Mutating an antibody against a cod CARD protein

The target is a CARD domain-containing protein from Gadus morhua: LADLELRRVRCEFVKTVKISVIRGLLDDLLEQKVFSTEDKDSVMENERSRKDRARCLIDMVIGKGEKASRIMIASMKKKYYDLCSTLGLISSPAGVGELLP

The starting antibody Fv, numbered sequentially along each chain, is: VH: QVQLVQSGAEVKETGESLNISCKVSGNTFGDYVISWVRQMPGNGLEWMGRIYIAKSYTNYRPSFQGHVTISADKSTSTAYLQWRSLKASDTAMYYCARTYVYRGPSILFIKIIDIWGQGTMVTVSS VL: EIVMTQSPLTLPVTPGAPASISCRSSQSLLFLDGFNYLDWYLQKPGQSPQLLIYLASNRLSGVPDRFSGSGSGTDFTLKISRVEAEDVGVYYCMQSLDDPDFGQGTRLEIK

Here is the predicted structure of the unmutated complex.
Amino acid sequence: LADLELRRVRCEFVKTVKISVIRGLLDDLLEQKVFSTEDKDSVMENERSRKDRARCLIDMVIGKGEKASRIMIASMKKKYYDLCSTLGLISSPAGVGELLP
Amino acid sequence: QVQLVQSGAEVKETGESLNISCKVSGNTFGDYVISWVRQMPGNGLEWMGRIYIAKSYTNYRPSFQGHVTISADKSTSTAYLQWRSLKASDTAMYYCARTYVYRGPSILFIKIIDIWGQGTMVTVSS
Amino acid sequence: EIVMTQSPLTLPVTPGAPASISCRSSQSLLFLDGFNYLDWYLQKPGQSPQLLIYLASNRLSGVPDRFSGSGSGTDFTLKISRVEAEDVGVYYCMQSLDDPDFGQGTRLEIK
């Protein structure tokens, strides 16, 4: 569940994400139609600090549901691989039990 | 071997409250995500929402938000579906089901609903 | 919400004959990782649903090889090469890309 993965990494994402990554993620989320122009504006123009912008971005994505959360993680893995590695998004399974033989 | 065991059938009147349960039993290493699925008489399956038992994180289909409450007791590995005031339209079979998550070499996430409880029939008379 | 539309809604089949069930989604289920997030379930009479096929074409262990899934994007098919009496029930497709949505079901009947 991608939203649970984002919840798991939220604190560290807020601490470490750079403004350039926030801008790039917003562009990707707009392109993939996860965010509207109003959503992007809410993150960049209505929030004042880097950390508040990071909080707004990740919380909005979680609130938009599972597909939105999958898209954010896919964008991060494609463009910001080192950040994903730092956050523990590259390999670990979600916090659920044994799967498929 | 993991099993989902649901509470027994319920016959209720409109306006009454109800709490039905889904207990996860068997080898229980790891945390569980439990979904609730409604099947109205003669109709298909409808996902209602889910809970991540370890943290009590819930997610609801918007049409069920505010109409039911999904909760859990981590200490007993039990999920609950609750109504404060039943309607006749709540008459249905209710399933709980486990969601597994698997990550393969080239897959972001696979999510499947693989283990289902036996169902709890809820009948609400007006 | 992704609307899942199945056809036919009722499928009478002569024993031993092939069967084919269509499922169409209102949005593409082909995700950025190259996989189609579409699953197939069977609900036999009086039983809970059971998973048959995941990611459009992968049979769950223990599912007979007469069942096969195919398709991509918005258009998916479940095929049964030779229908047996034990295959009677309602077949559902379900998208697993977002929070789940089921198709309305296809009732397979022996005629």

Every effect reported here rests on a computed assessment of a predicted interface, so neither structures nor outcomes are measured.

Q: If the binder carried heavy T99V, in CDR-H3, would its predicted binding get stronger?

A: No, it would stay about the same, so the starting design remains the parent, the best design so far. Neither threonine nor the similarly shaped valine makes steady contact with the target, which probably leaves the lost hydroxyl little to affect.

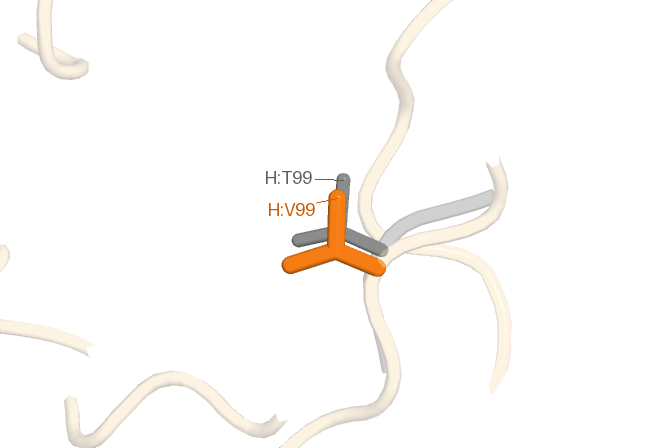
Heavy T99V, with the old side chain gray and the new one orange; target residues, blue in these close-ups, are too distant to appear here. Here and below, any dashes link polar atoms that lie close in one sampled model; the discussion ignores those that don't recur across predictions.

Q: If we make heavy Y100N, in CDR-H3, do we lose predicted affinity?

A: No, affinity is kept, and the parent stays. The tyrosine rests on target L99, whereas the smaller, polar asparagine only grazes target G95. The pose shifts, and heavy R103 now lies against target L99, which may make up for the missing ring.

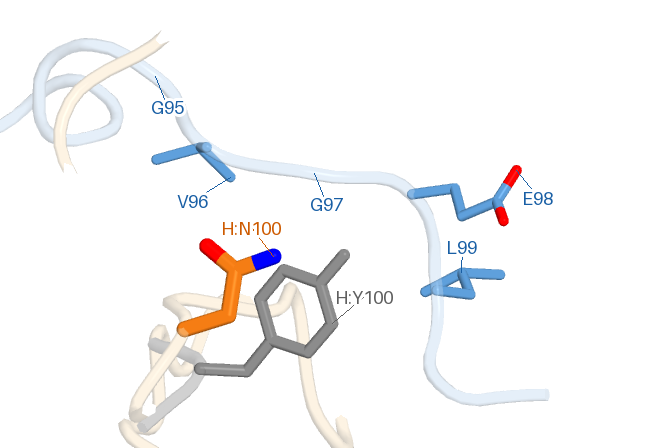
Heavy Y100N beside the target stretch from G95 to L99.

Q: Is predicted binding lower or higher after heavy K111R, in CDR-H3?

A: Lower, so this mutation is dropped. The lysine touches target L1 and forms a salt bridge with target E66, but also sits near the positive target R70. Arginine yields no reliable pose, so its contacts cannot be read. A bulkier positive group may be hard to accommodate beside target R70.

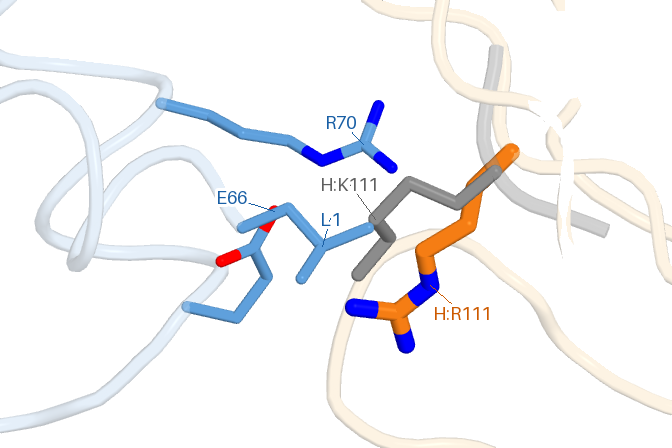
Heavy K111R with target L1, E66 and R70.

Q: Suppose we introduce heavy I112F, in CDR-H3. What happens to predicted binding?

A: Binding increases, and this design becomes the parent. The isoleucine lies against target L99, while the phenylalanine meets the neighboring L100. Both leucines belong to a loop near the target's C-terminus, and a broad nonpolar ring plausibly fits this greasy surface better.

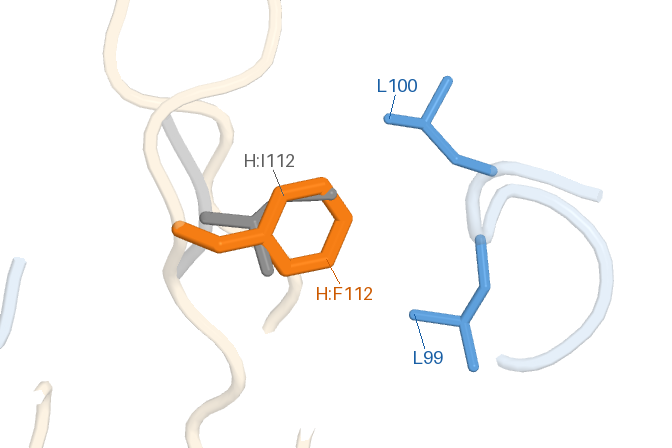
Heavy I112F with target L99 and L100.

Q: Does light L97M, in CDR-L3, improve, impair or maintain predicted binding?

A: It likely maintains it, and the parent is unchanged. Leucine and methionine both lean on target K67 and hydrogen-bond to target R70 through their backbone. That bond needs no particular side chain, and either nonpolar residue seems able to cover the hydrocarbon stem of the lysine.

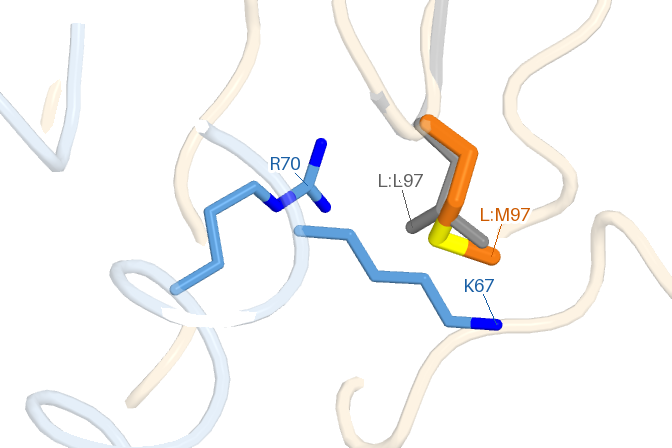
Light L97M with target K67 and R70.

Q: If the binder carried heavy I110V, in CDR-H3, would it be expected to bind more tightly?

A: No, predicted binding would stay about the same, and the mutation is not kept. In the current parent the isoleucine has no steady target contact, and valine makes none either. Trimming a methyl group here apparently costs little.

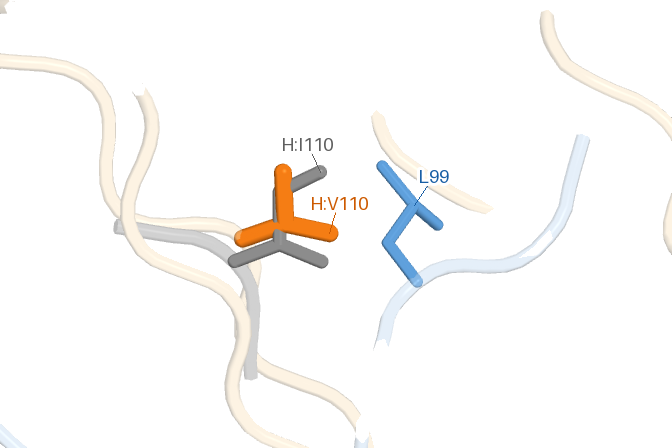
Heavy I110V with target L99.

Q: If we make light S96F, in CDR-L3, does predicted affinity fall?

A: No, we gain affinity, and this is the new parent. The serine's backbone hydrogen-bonds to target R70, which the phenylalanine only brushes. Elsewhere, heavy F109 gains contact with target I73 but loses its backbone bond to target R70, and heavy K111 forms a salt bridge with target E66. The ring may help by settling neighboring loops, since its own contacts do not explain the gain.

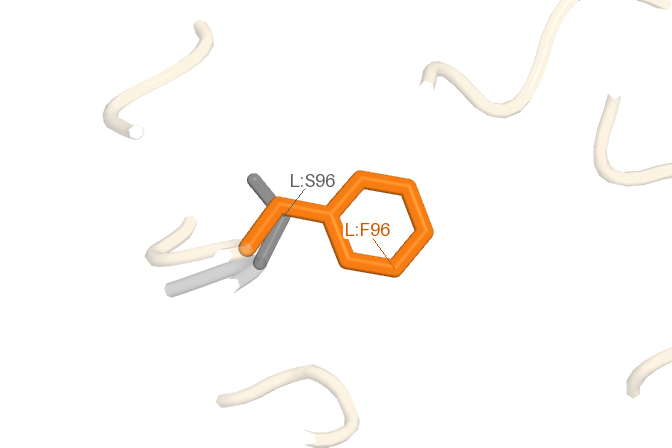
Light S96F, with no target residue near enough to be drawn.

Q: Is modelled binding lower or higher after heavy K111Y, in CDR-H3?

A: Higher, so the mutation joins the parent. Tyrosine gives up the salt bridge with target E66 but keeps contact with target L1, lies against target R70 and hydrogen-bonds to the backbone of target A2. Light F96 now reaches target L1 too. Since arginine fares worse than lysine here, removing a positive charge beside target R70 is a plausible source of the gain.

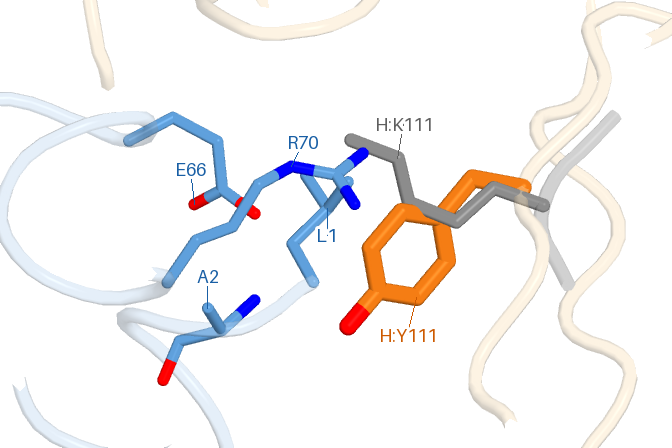
Heavy K111Y with target L1, A2, E66 and R70.

Q: Suppose we introduce heavy G30M, in CDR-H1. What happens to computed binding?

A: It stays put, as does the parent. Glycine has no steady contact, and the long methionine only skims target G95. The position seems too peripheral for an added nonpolar side chain to bury much surface.

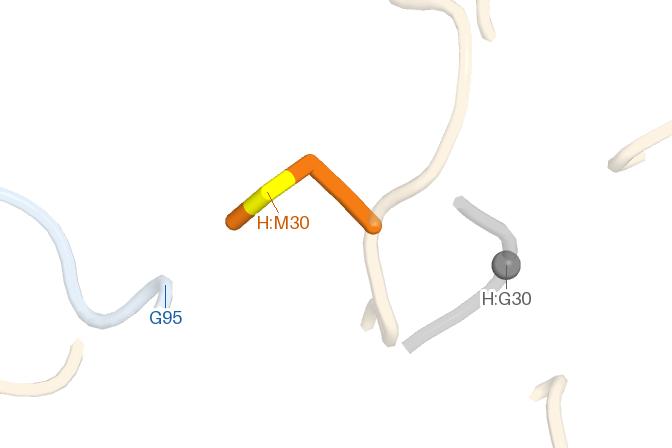
Heavy G30M near target G95, with the old binder laid onto the new pose.

Q: Would you estimate that heavy Y111S, in CDR-H3, improves, impairs or maintains binding?

A: It is predicted to maintain it, so the parent keeps its tyrosine. Serine loses the contacts with target R70 and A2 and hardly reaches target L1. The pose shifts, bringing heavy V33 onto target L1 and heavy F109 onto target A2 and I73. These contacts may compensate, but the result also suggests that the earlier gain owes more to losing lysine's charge than to adding a ring.

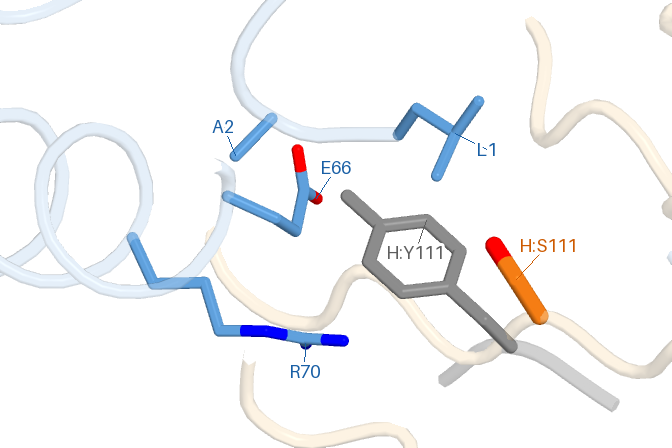
Heavy Y111S with target L1, A2, E66 and R70.

Q: If the binder carried light F31Y, in CDR-L1, would its predicted binding strengthen?

A: No, it would weaken instead, and phenylalanine stays. Its ring covers target R70, I71 and A74 along a helix. Tyrosine still touches target R70 and hydrogen-bonds to its backbone, but leaves target I71 and A74. Accommodating the hydroxyl seems to draw the ring off a nonpolar patch worth more than the new bond.

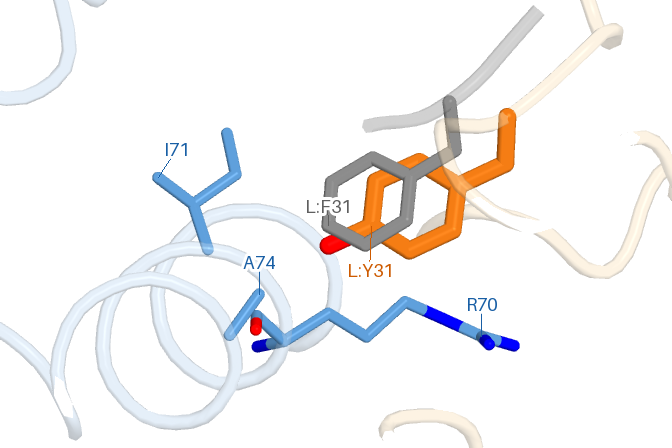
Light F31Y with target R70, I71 and A74.

Q: If we make heavy R50V, in CDR-H2, do we lose predicted affinity?

A: Yes, affinity falls, and the parent stands. The arginine touches target L1 and forms salt bridges with target D3 and E66. Valine, short and neutral, contacts target L4 instead, while heavy Y52 and Y57 lose their hold on that leucine. The long positive side chain probably anchors this loop by pairing with the acidic residues.

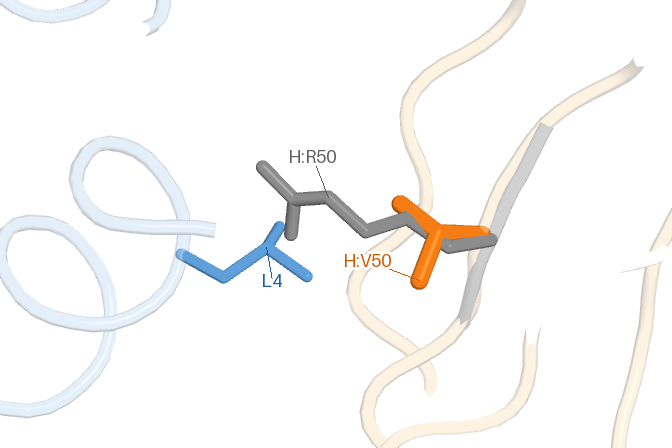
Heavy R50V near target L4, with the old binder laid onto the new pose.

Q: Is predicted binding lower or higher after light Y37D, in CDR-L1?

A: Much lower, so the mutation is discarded. The tyrosine lies against target R70, and aspartate replaces that contact with a salt bridge. Meanwhile, light F31 loses target A74 and light F96 loses target L1. Opposite charges look attractive, but a short carboxylate is costly to strip of water and probably cannot replace the ring's broad support for the arginine and nearby side chains.

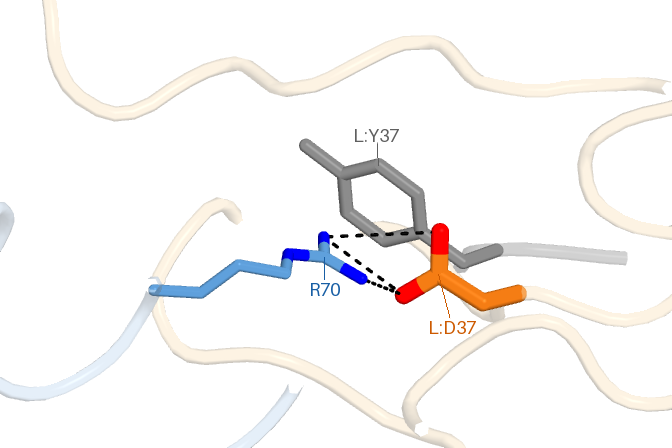
Light Y37D with target R70.

Q: Suppose we introduce light F96M, in CDR-L3. What happens to predicted binding?

A: Binding decreases sharply, and the parent is retained. In this parent, the phenylalanine rests on target L1 and hydrogen-bonds to target R70 through its backbone. Methionine keeps the bond but loses the leucine, even as heavy V33 and T99 come into contact with it. Being nonpolar is apparently not enough, and the ring's rigid bulk may be what matters.

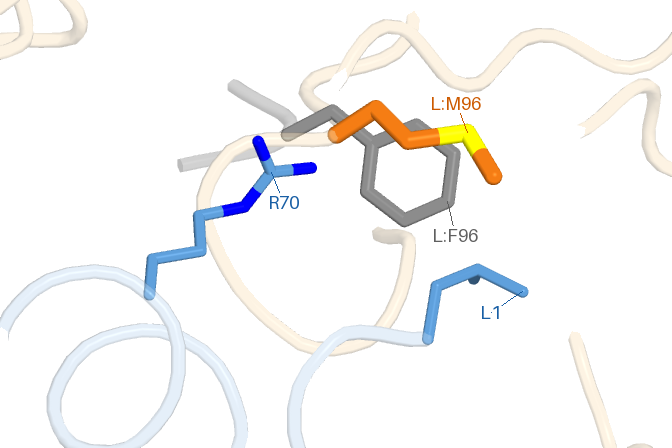
Light F96M with target L1 and R70.

Q: Does light F96Q, in CDR-L3, improve, impair or maintain predicted binding?

A: It likely impairs it, so phenylalanine is kept. The polar glutamine also preserves the backbone bond to target R70 while losing target L1. Serine, methionine and glutamine all make that bond, and each trails phenylalanine in its own comparison, which points to the aromatic side chain. The contacts do not explain why glutamine costs less than methionine.

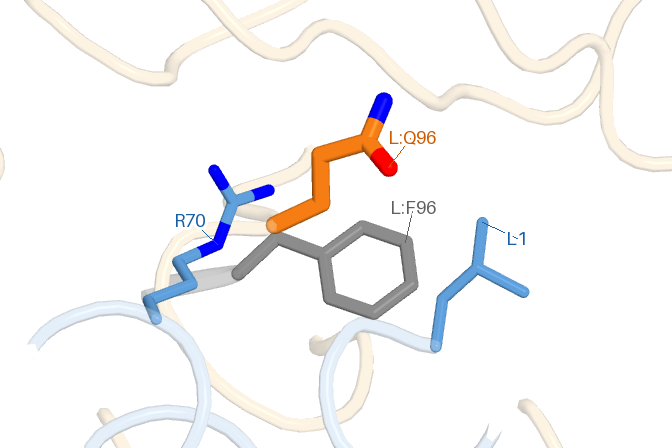
Light F96Q with target L1 and R70.

The best design overall carries heavy I112F, heavy K111Y and light S96F. Its predicted binding is far better than that of the starting design, and its modelled interface is moderately confident.

Its sequence is: VH: QVQLVQSGAEVKETGESLNISCKVSGNTFGDYVISWVRQMPGNGLEWMGRIYIAKSYTNYRPSFQGHVTISADKSTSTAYLQWRSLKASDTAMYYCARTYVYRGPSILFIYFIDIWGQGTMVTVSS VL: EIVMTQSPLTLPVTPGAPASISCRSSQSLLFLDGFNYLDWYLQKPGQSPQLLIYLASNRLSGVPDRFSGSGSGTDFTLKISRVEAEDVGVYYCMQFLDDPDFGQGTRLEIK

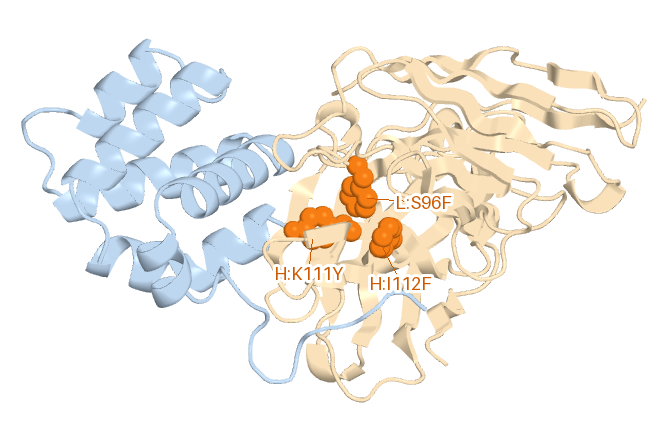
The final complex, with the target pale blue, the binder pale orange and the side chains that differ from the start as orange spheres.

Against this target, the predictions favor aromatic side chains around target L1 and the helix bearing target R70. Light 31 is best served by phenylalanine, which covers target R70, I71 and A74, light 37 by tyrosine against target R70, and light 96 by phenylalanine against target L1. Heavy 50 favors arginine, paired with target D3 and E66. Heavy 111 favors a neutral residue, with tyrosine and serine doing about equally well. Phenylalanine is preferred to isoleucine at heavy 112, although its contact with target L100 is not a steady feature of the final model.

Heavy Y52 and Y57 on target L4, heavy Y102 on target L99, and light Q27 and D98 at target K67 also support the modelled interface, but no step tests them. Heavy 30, 99, 100 and 110 and light 97 tolerate the substitutions tried. The predictions argue against a positive charge at heavy 111, a short neutral residue at heavy 50, a flexible side chain at light 96, and trading ring contacts for a hydrogen bond at light 31 or a salt bridge at light 37.